The target is an acyl-CoA thioesterase.

Target sequence: MNRDEHAVRTLEVGDAHQVDIPLRWGDSDCLNHVNNTIYFRMMEEARVRILYEAGYELPGQFGVILAHASCDFLRPLTYPGEVRVTHTVVRIGRSSMDLDLTLEKVGEEGEPYARSRNVLVWVNYQTNRAEPWPARLLERMAAQMRPAA

Starting minibinder: GKDLQLLENNKPQLPELMQEVIDKQFLGRAYIYAKDGKLYVKFIDLKGNEILKSVESEDAKKS

Folding the sequences together gives this model.
Amino acid sequence: MNRDEHAVRTLEVGDAHQVDIPLRWGDSDCLNHVNNTIYFRMMEEARVRILYEAGYELPGQFGVILAHASCDFLRPLTYPGEVRVTHTVVRIGRSSMDLDLTLEKVGEEGEPYARSRNVLVWVNYQTNRAEPWPARLLERMAAQMRPAA
Amino acid sequence: GKDLQLLENNKPQLPELMQEVIDKQFLGRAYIYAKDGKLYVKFIDLKGNEILKSVESEDAKKS
């Protein structure tokens, strides 16, 4: 059957994706503070969902590698609740991209618990070298994201 | 390069590396990056004190 006839756009700076990830009681210490390492787990989960929704199959000959991450841990995250992880595209290079992330609790918009910057690289696992993003992957990612307001 | 896969291959070690620096909870900034075949985590607390740790592994491989 025919596909949509709409123009296909590609990934642009400002494109954003959100996912809500439930907190688990076991992620906390005895003071009800979620371990800082769980923040990275939630960011990774959100990243993988963007790729999966864009049709990227894992494992494969190619992959997306996290080459750099920074994270400001701003407020202690506490159970219960859901964490909204927002990725926003801030730079698109030939073989890399930069994404800004925020971690907020659902219902506490505008008061992030963490902010992060990730650098992702498209890598051929057989050669261990970066290669240009496939145009189709960027188009599929854009389809799963909202453009900048 | 090999630094890019090093970061991906060592993700399971990030919790332990972070725990070596932060005993309880941490407010401040963390950087995670790969360089020269090693994975680094750098922590900068609110006072600006810096602690740098690596996962690779000269230390870990020689035990």

All structures and changes in binding described here came from computation, not experiment.

## Trial 1: Met18→Lys/Leu27→Phe

Once Met18→Lys/Leu27→Phe was in the binder, predicted affinity was lower than for the starting design, the first reference. Met18 had rested against target Thr37 and Phe40, and Leu27 against target Leu74 and Arg75. The variant could not be placed reliably on the target, and neither edit could be blamed alone.

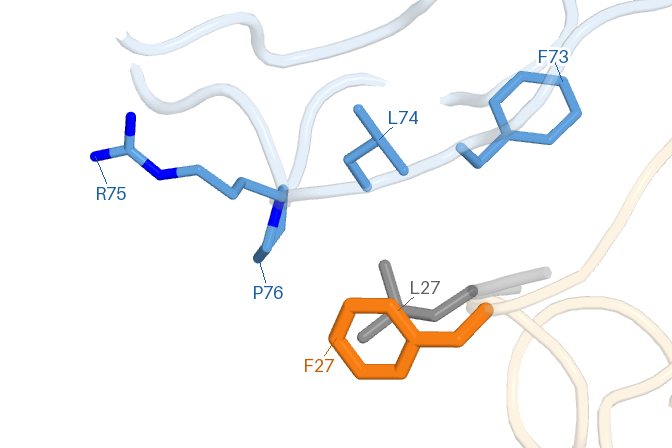
Leu27→Phe, with the old side chain gray, the new one orange, and target Phe73, Leu74, Arg75 and Pro76 blue. Throughout, dashed lines are the polar contacts of just the one model drawn; some don't hold up in repeat predictions, and the text doesn't count them.

## Trial 2: Gly28→Arg

The binder was changed by Gly28→Arg, and modelled binding suffered. Gly28, in the binder's first strand, had formed a backbone hydrogen bond with target Phe73. No dependable structure emerged, but a large side chain may crowd this close pairing of backbones.

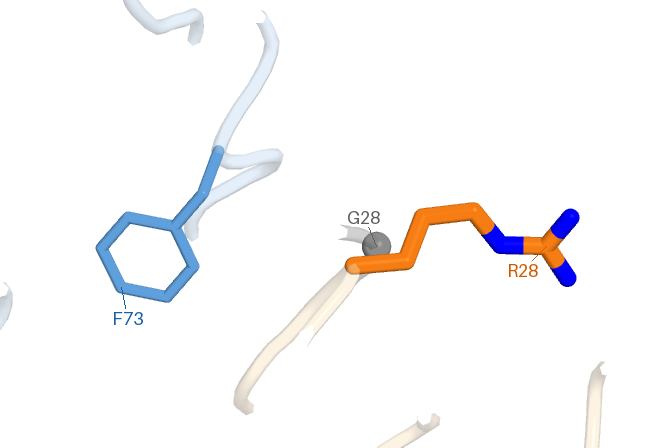
Gly28→Arg beside target Phe73.

## Trial 3: Met18→Asn

With Met18→Asn in the binder's second helix, predicted binding fell. The new arrangement was uncertain, though short, polar asparagine probably could not replace methionine's reach toward target Thr37 and Phe40.

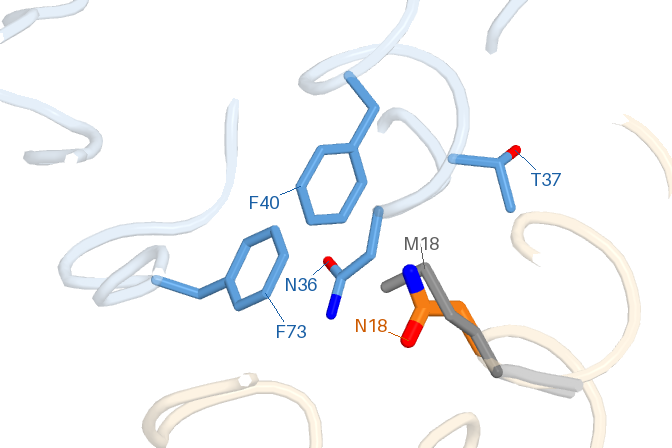
Met18→Asn near target Asn36, Thr37, Phe40 and Phe73.

## Trial 4: Pro15→Tyr

When Pro15→Tyr was applied, computed binding went up sharply. Proline, in the binder's second helix, had touched target Thr37, while tyrosine reached target Arg41. An aromatic ring offers arginine a broad surface to lie against, which may explain the gain. Binder Gln5 also picked up a hydrogen bond to target Asn128. This design became the reference.

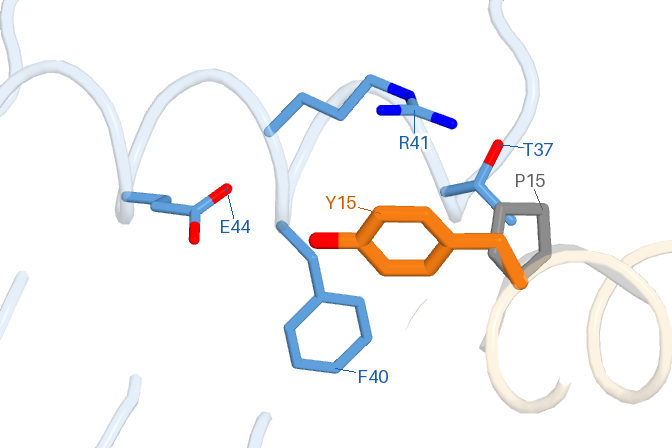
Pro15→Tyr with target Thr37, Phe40, Arg41 and Glu44.

## Trial 5: Leu7→Phe/Arg29→Lys

Carrying Leu7→Phe/Arg29→Lys, the modelled complex appeared about as stable as the reference. Both edits preserved the existing chemistry: binder position 7 still laid a hydrophobic group against target Leu66, and position 29 still formed a salt bridge with target Asp72. Neither was kept.

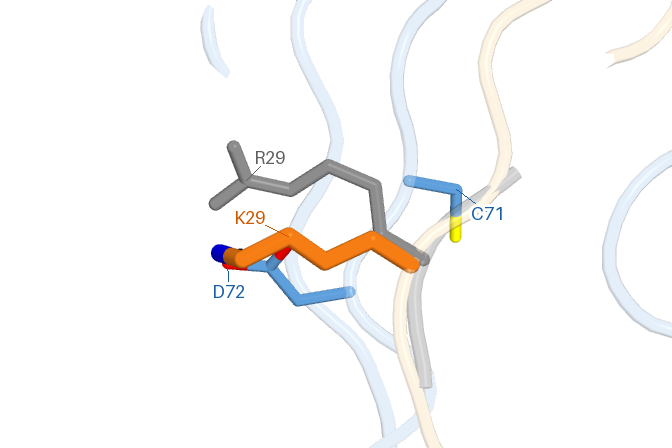
Arg29→Lys beside target Cys71 and Asp72.

## Trial 6: Met18→Tyr/Ala34→Trp

Once Met18→Tyr/Ala34→Trp was introduced, expected affinity was lower. Tyrosine kept methionine's contacts with target Thr37 and Phe40, while tryptophan found no lasting partner where alanine had grazed target Ala67. The binder shifted, and its Leu4 and Gln5 lost contacts. Added bulk at either site may have displaced it.

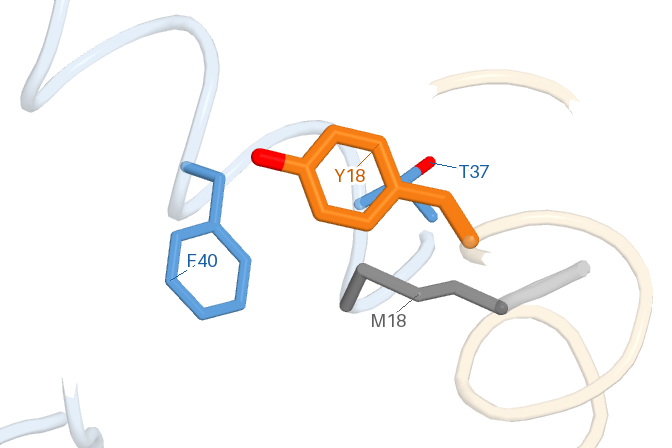
Met18→Tyr with target Thr37 and Phe40.

## Trial 7: Met18→His

The binder received Met18→His, and predicted binding was severely impaired. The resulting structure was too uncertain to interpret. Plausibly, a rigid, polar ring suits the surface around target Phe40 much less than a long, flexible chain does.

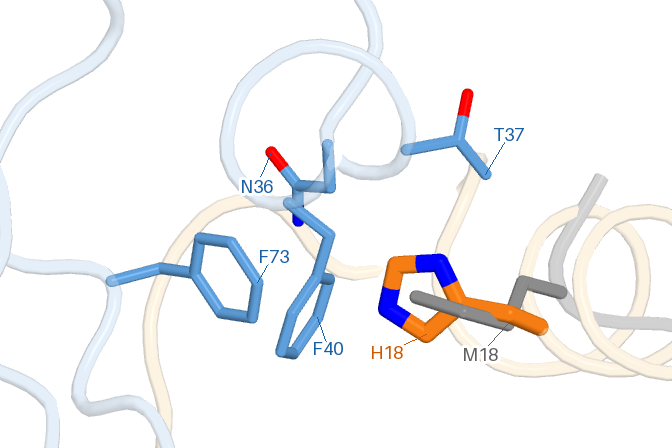
Met18→His near target Asn36, Thr37, Phe40 and Phe73.

## Trial 8: Ala30→Ile

With Ala30→Ile in the binder's first strand, computed binding stayed roughly level. Isoleucine retained the backbone hydrogen bond to target Cys71 and added contacts with target Phe40 and Phe73. Binder Gln25, however, lost a hydrogen bond to the backbone of target Leu77, perhaps cancelling the benefit. The reference stood.

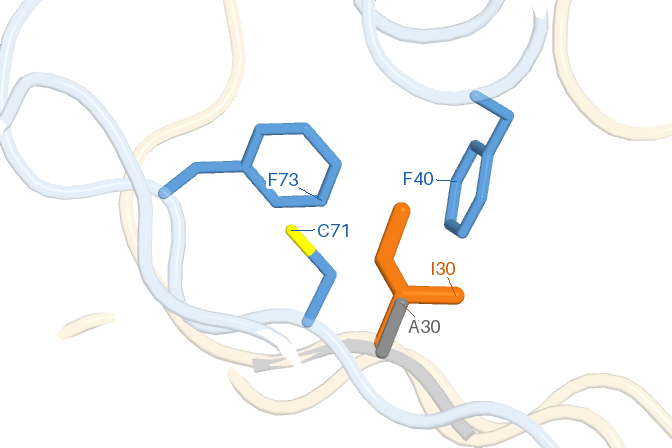
Ala30→Ile among target Phe40, Cys71 and Phe73.

## Trial 9: Ala30→Asn/Tyr31→Asn

When Ala30→Asn/Tyr31→Asn was applied, modelled binding went down steeply. Binder Ala30 had paired with target Cys71, and Tyr31 had leaned on target Ser70. No trustworthy placement was found. Asparagine is a poor strand former, so two in a row may have undermined the pairing.

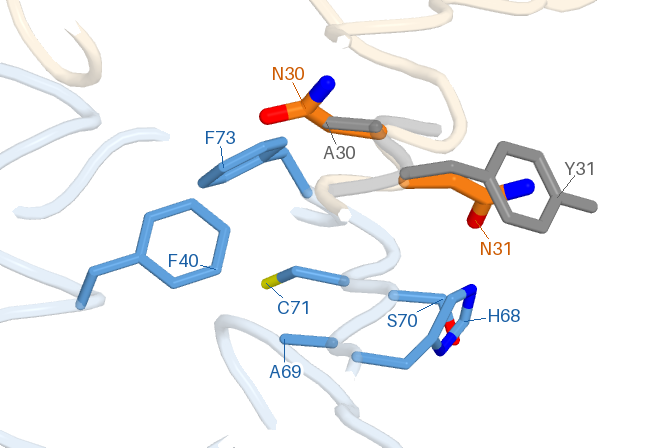
Ala30→Asn/Tyr31→Asn with target Phe40, Ala69, Ser70, Cys71 and Phe73.

## Trial 10: Lys11→Phe

Carrying Lys11→Phe, the predicted complex looked less stable than the reference. Lysine, in the binder's second helix, had formed a salt bridge with target Glu44. Phenylalanine made no consistent contact, the binder moved, and its Gln25 lost contacts too. The charge pair probably helped anchor the helix.

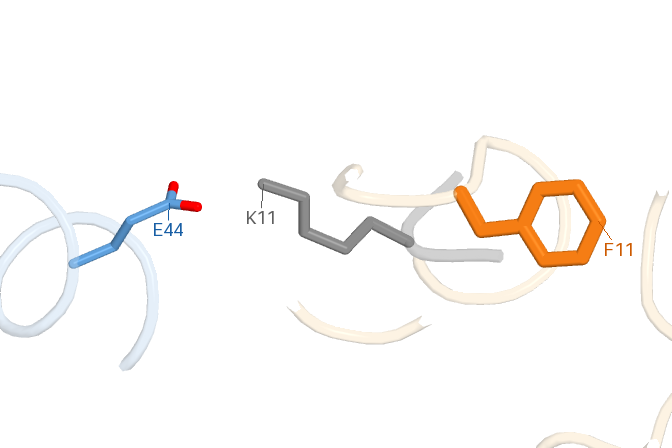
Lys11→Phe beside target Glu44.

## Trial 11: Gln19→Asn/Gly28→Tyr

Once Gln19→Asn/Gly28→Tyr was in the binder, computed affinity was far lower. Gln19 had only brushed target Asn35 and Thr37, whereas Gly28 had bonded to the backbone of target Phe73. Crowding at position 28 would fit trial 2, but paired edits and an unreliable structure left that unproven.

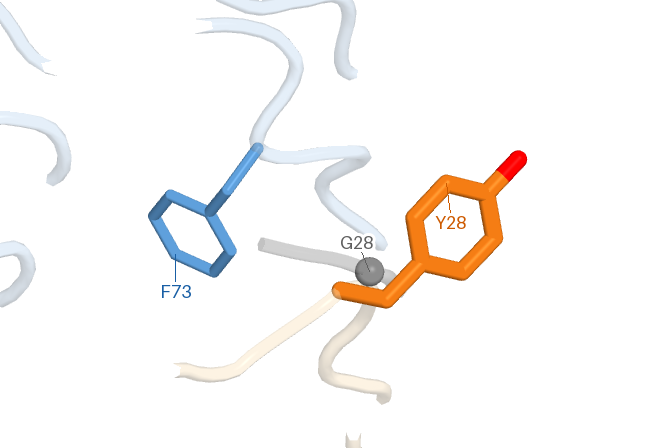
Gly28→Tyr beside target Phe73.

## Trial 12: Lys11→Arg

The binder was altered by Lys11→Arg, and predicted binding weakened. Arginine preserved the salt bridge to target Glu44, and binder Tyr15 even gained a hydrogen bond to that residue. The contacts did not explain the decline.

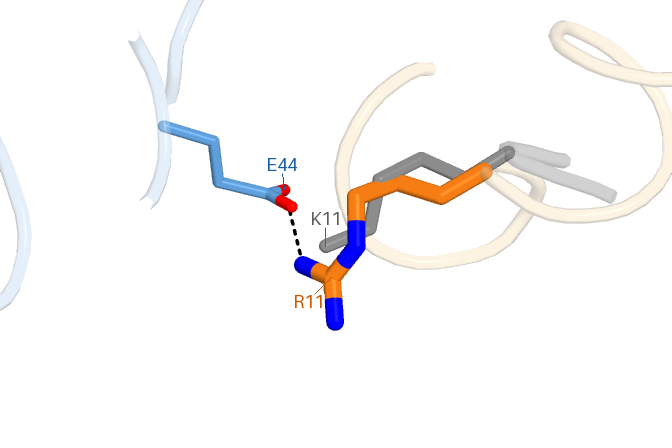
Lys11→Arg beside target Glu44.

## Trial 13: Met18→Arg/Tyr31→Ser

With Met18→Arg/Tyr31→Ser in place, modelled binding held about level. Arginine's long chain still met target Phe40, and its charged tip formed a salt bridge with target Glu44. Serine gave up most of tyrosine's contact with target Ser70. A gain and a loss may have balanced out, and neither edit was retained.

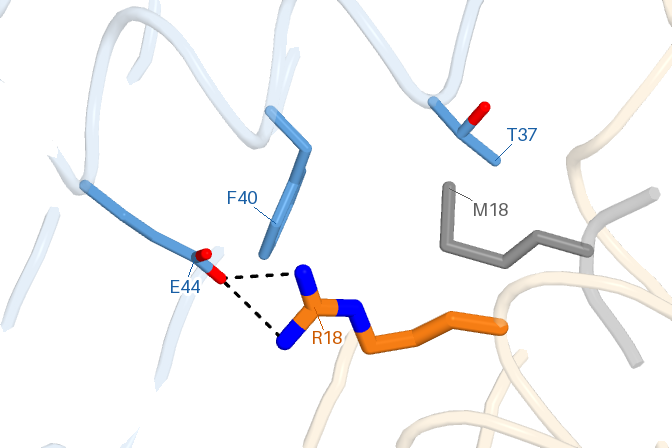
Met18→Arg with target Thr37, Phe40 and Glu44.

## Trial 14: Tyr15→Thr/Leu27→Ile

When Tyr15→Thr/Leu27→Ile was applied, expected binding went down. Isoleucine maintained the binder loop's contact with target Arg75, but threonine touched target Thr37 instead of Arg41, much as proline had. Losing the ring seemed the likelier cause, although the edits were not tested separately.

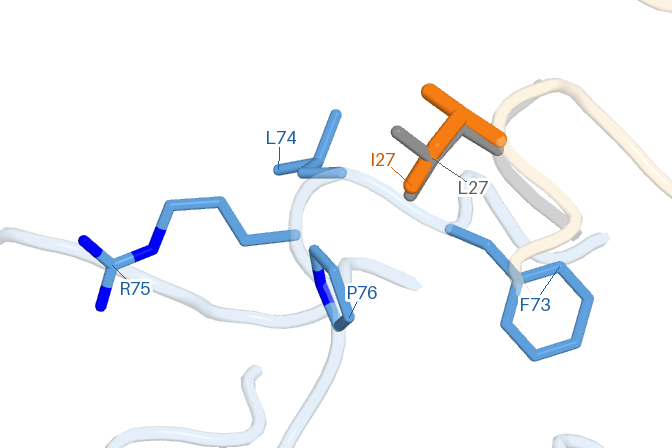
Leu27→Ile near target Phe73, Leu74, Arg75 and Pro76.

## Trial 15: Ile22→Leu/Phe26→Ile

Carrying Ile22→Leu/Phe26→Ile, the computed complex appeared far more stable than the reference. Leu22, in the binder's second helix, stayed against target Asn36. In the following loop, Ile26 kept the backbone hydrogen bond to that residue but met target Pro76 instead of Phe73. Binder Ala30 and Phe43 now reached target Phe73, suggesting that the two edits together let the hydrophobic side chains settle more snugly. This became the reference.

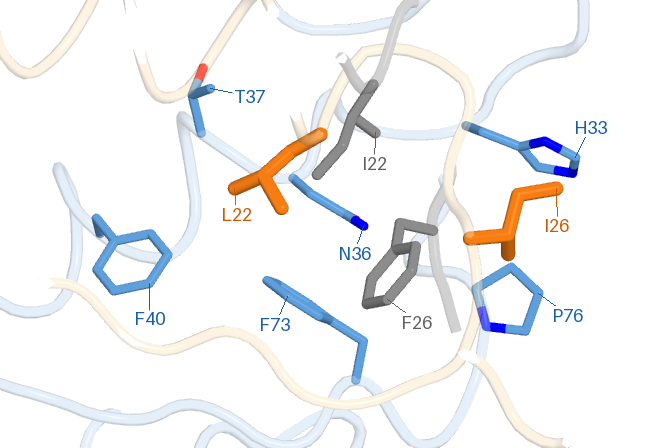
Ile22→Leu/Phe26→Ile among target His33, Asn36, Phe40, Phe73 and Pro76.

## Trial 16: Gly1→Ser/Asp23→Gly

Once Gly1→Ser/Asp23→Gly was introduced, predicted affinity was higher. The binder's first residue kept its backbone hydrogen bond to target Asn128, and position 23, in its second helix, still only skimmed target Asn35. Binder Leu22 lost contact with target Asn36. None of this accounted for the gain, but both edits entered the reference.

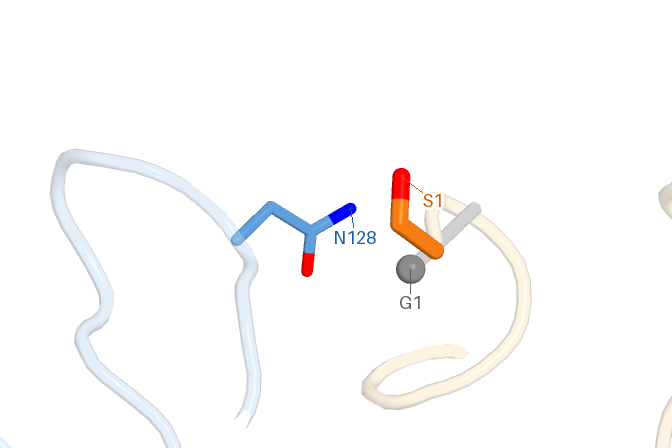
Gly1→Ser beside target Asn128.

## Trial 17: Leu4→Phe/Phe43→Met

The binder received Leu4→Phe/Phe43→Met, and modelled binding declined. In its first helix, Phe4 kept target Val123 as a neighbor but traded Arg129 for Ala67 and Val121. In its second strand, Met43 still met target Phe73. Binder Ser1 lost its hydrogen bond to target Asn128, and Gln5 its contact with target Tyr125. Either a nudged helix or the missing ring at position 43 could have been responsible.

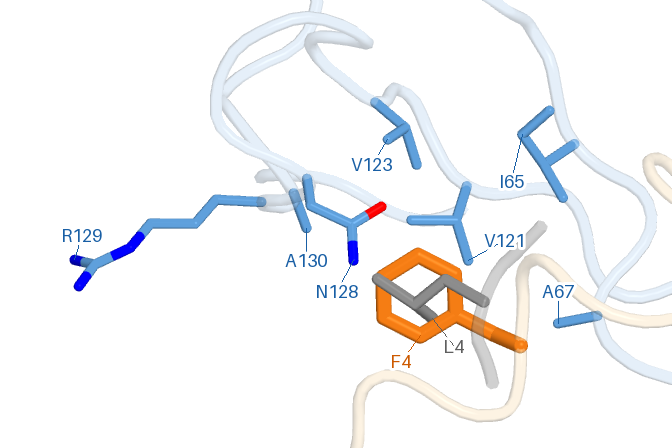
Leu4→Phe among target Ile65, Ala67, Val121, Val123, Asn128 and Arg129.

## What this target wants

The best design came from trial 16 and was predicted to bind far better than the start. It carried Gly1→Ser/Pro15→Tyr/Ile22→Leu/Asp23→Gly/Phe26→Ile.

Final sequence: SKDLQLLENNKPQLYELMQEVLGKQILGRAYIYAKDGKLYVKFIDLKGNEILKSVESEDAKKS

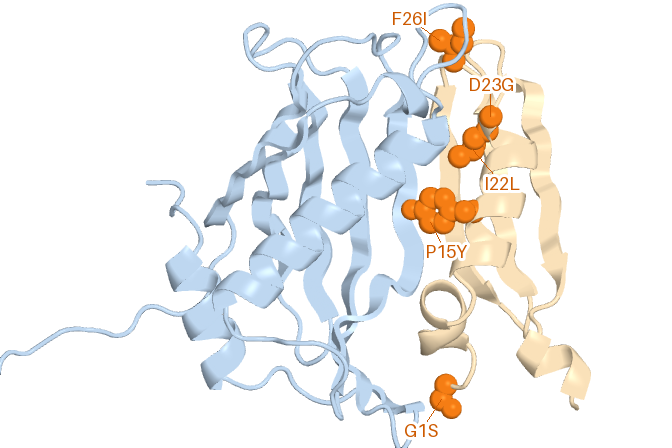
The final complex, with the target pale blue, the binder pale orange and side chains that differ from the start as orange spheres.

The predictions favored a binder strand whose Gly28, Ala30 and Ile32 paired with the backbone of target Phe73, Cys71 and Ala69. Binder position 29 accepted arginine or lysine opposite target Asp72, and position 30 accepted alanine or isoleucine.

In the binder's second helix, they favored lysine at 11 for target Glu44, tyrosine at 15 for target Arg41, and methionine at 18 for target Phe40, with arginine tolerated at 18 in one paired edit. The aliphatic pair Leu22 and Ile26 did well together, ending up against target Phe40 and Pro76, respectively. Binder Ser1 and Gly23 were also favored as a pair, for unclear reasons.

The changes to avoid in the binder, by these predictions, were large side chains at 28, paired asparagines at 30 and 31, asparagine or histidine at 18, and phenylalanine or even arginine at 11.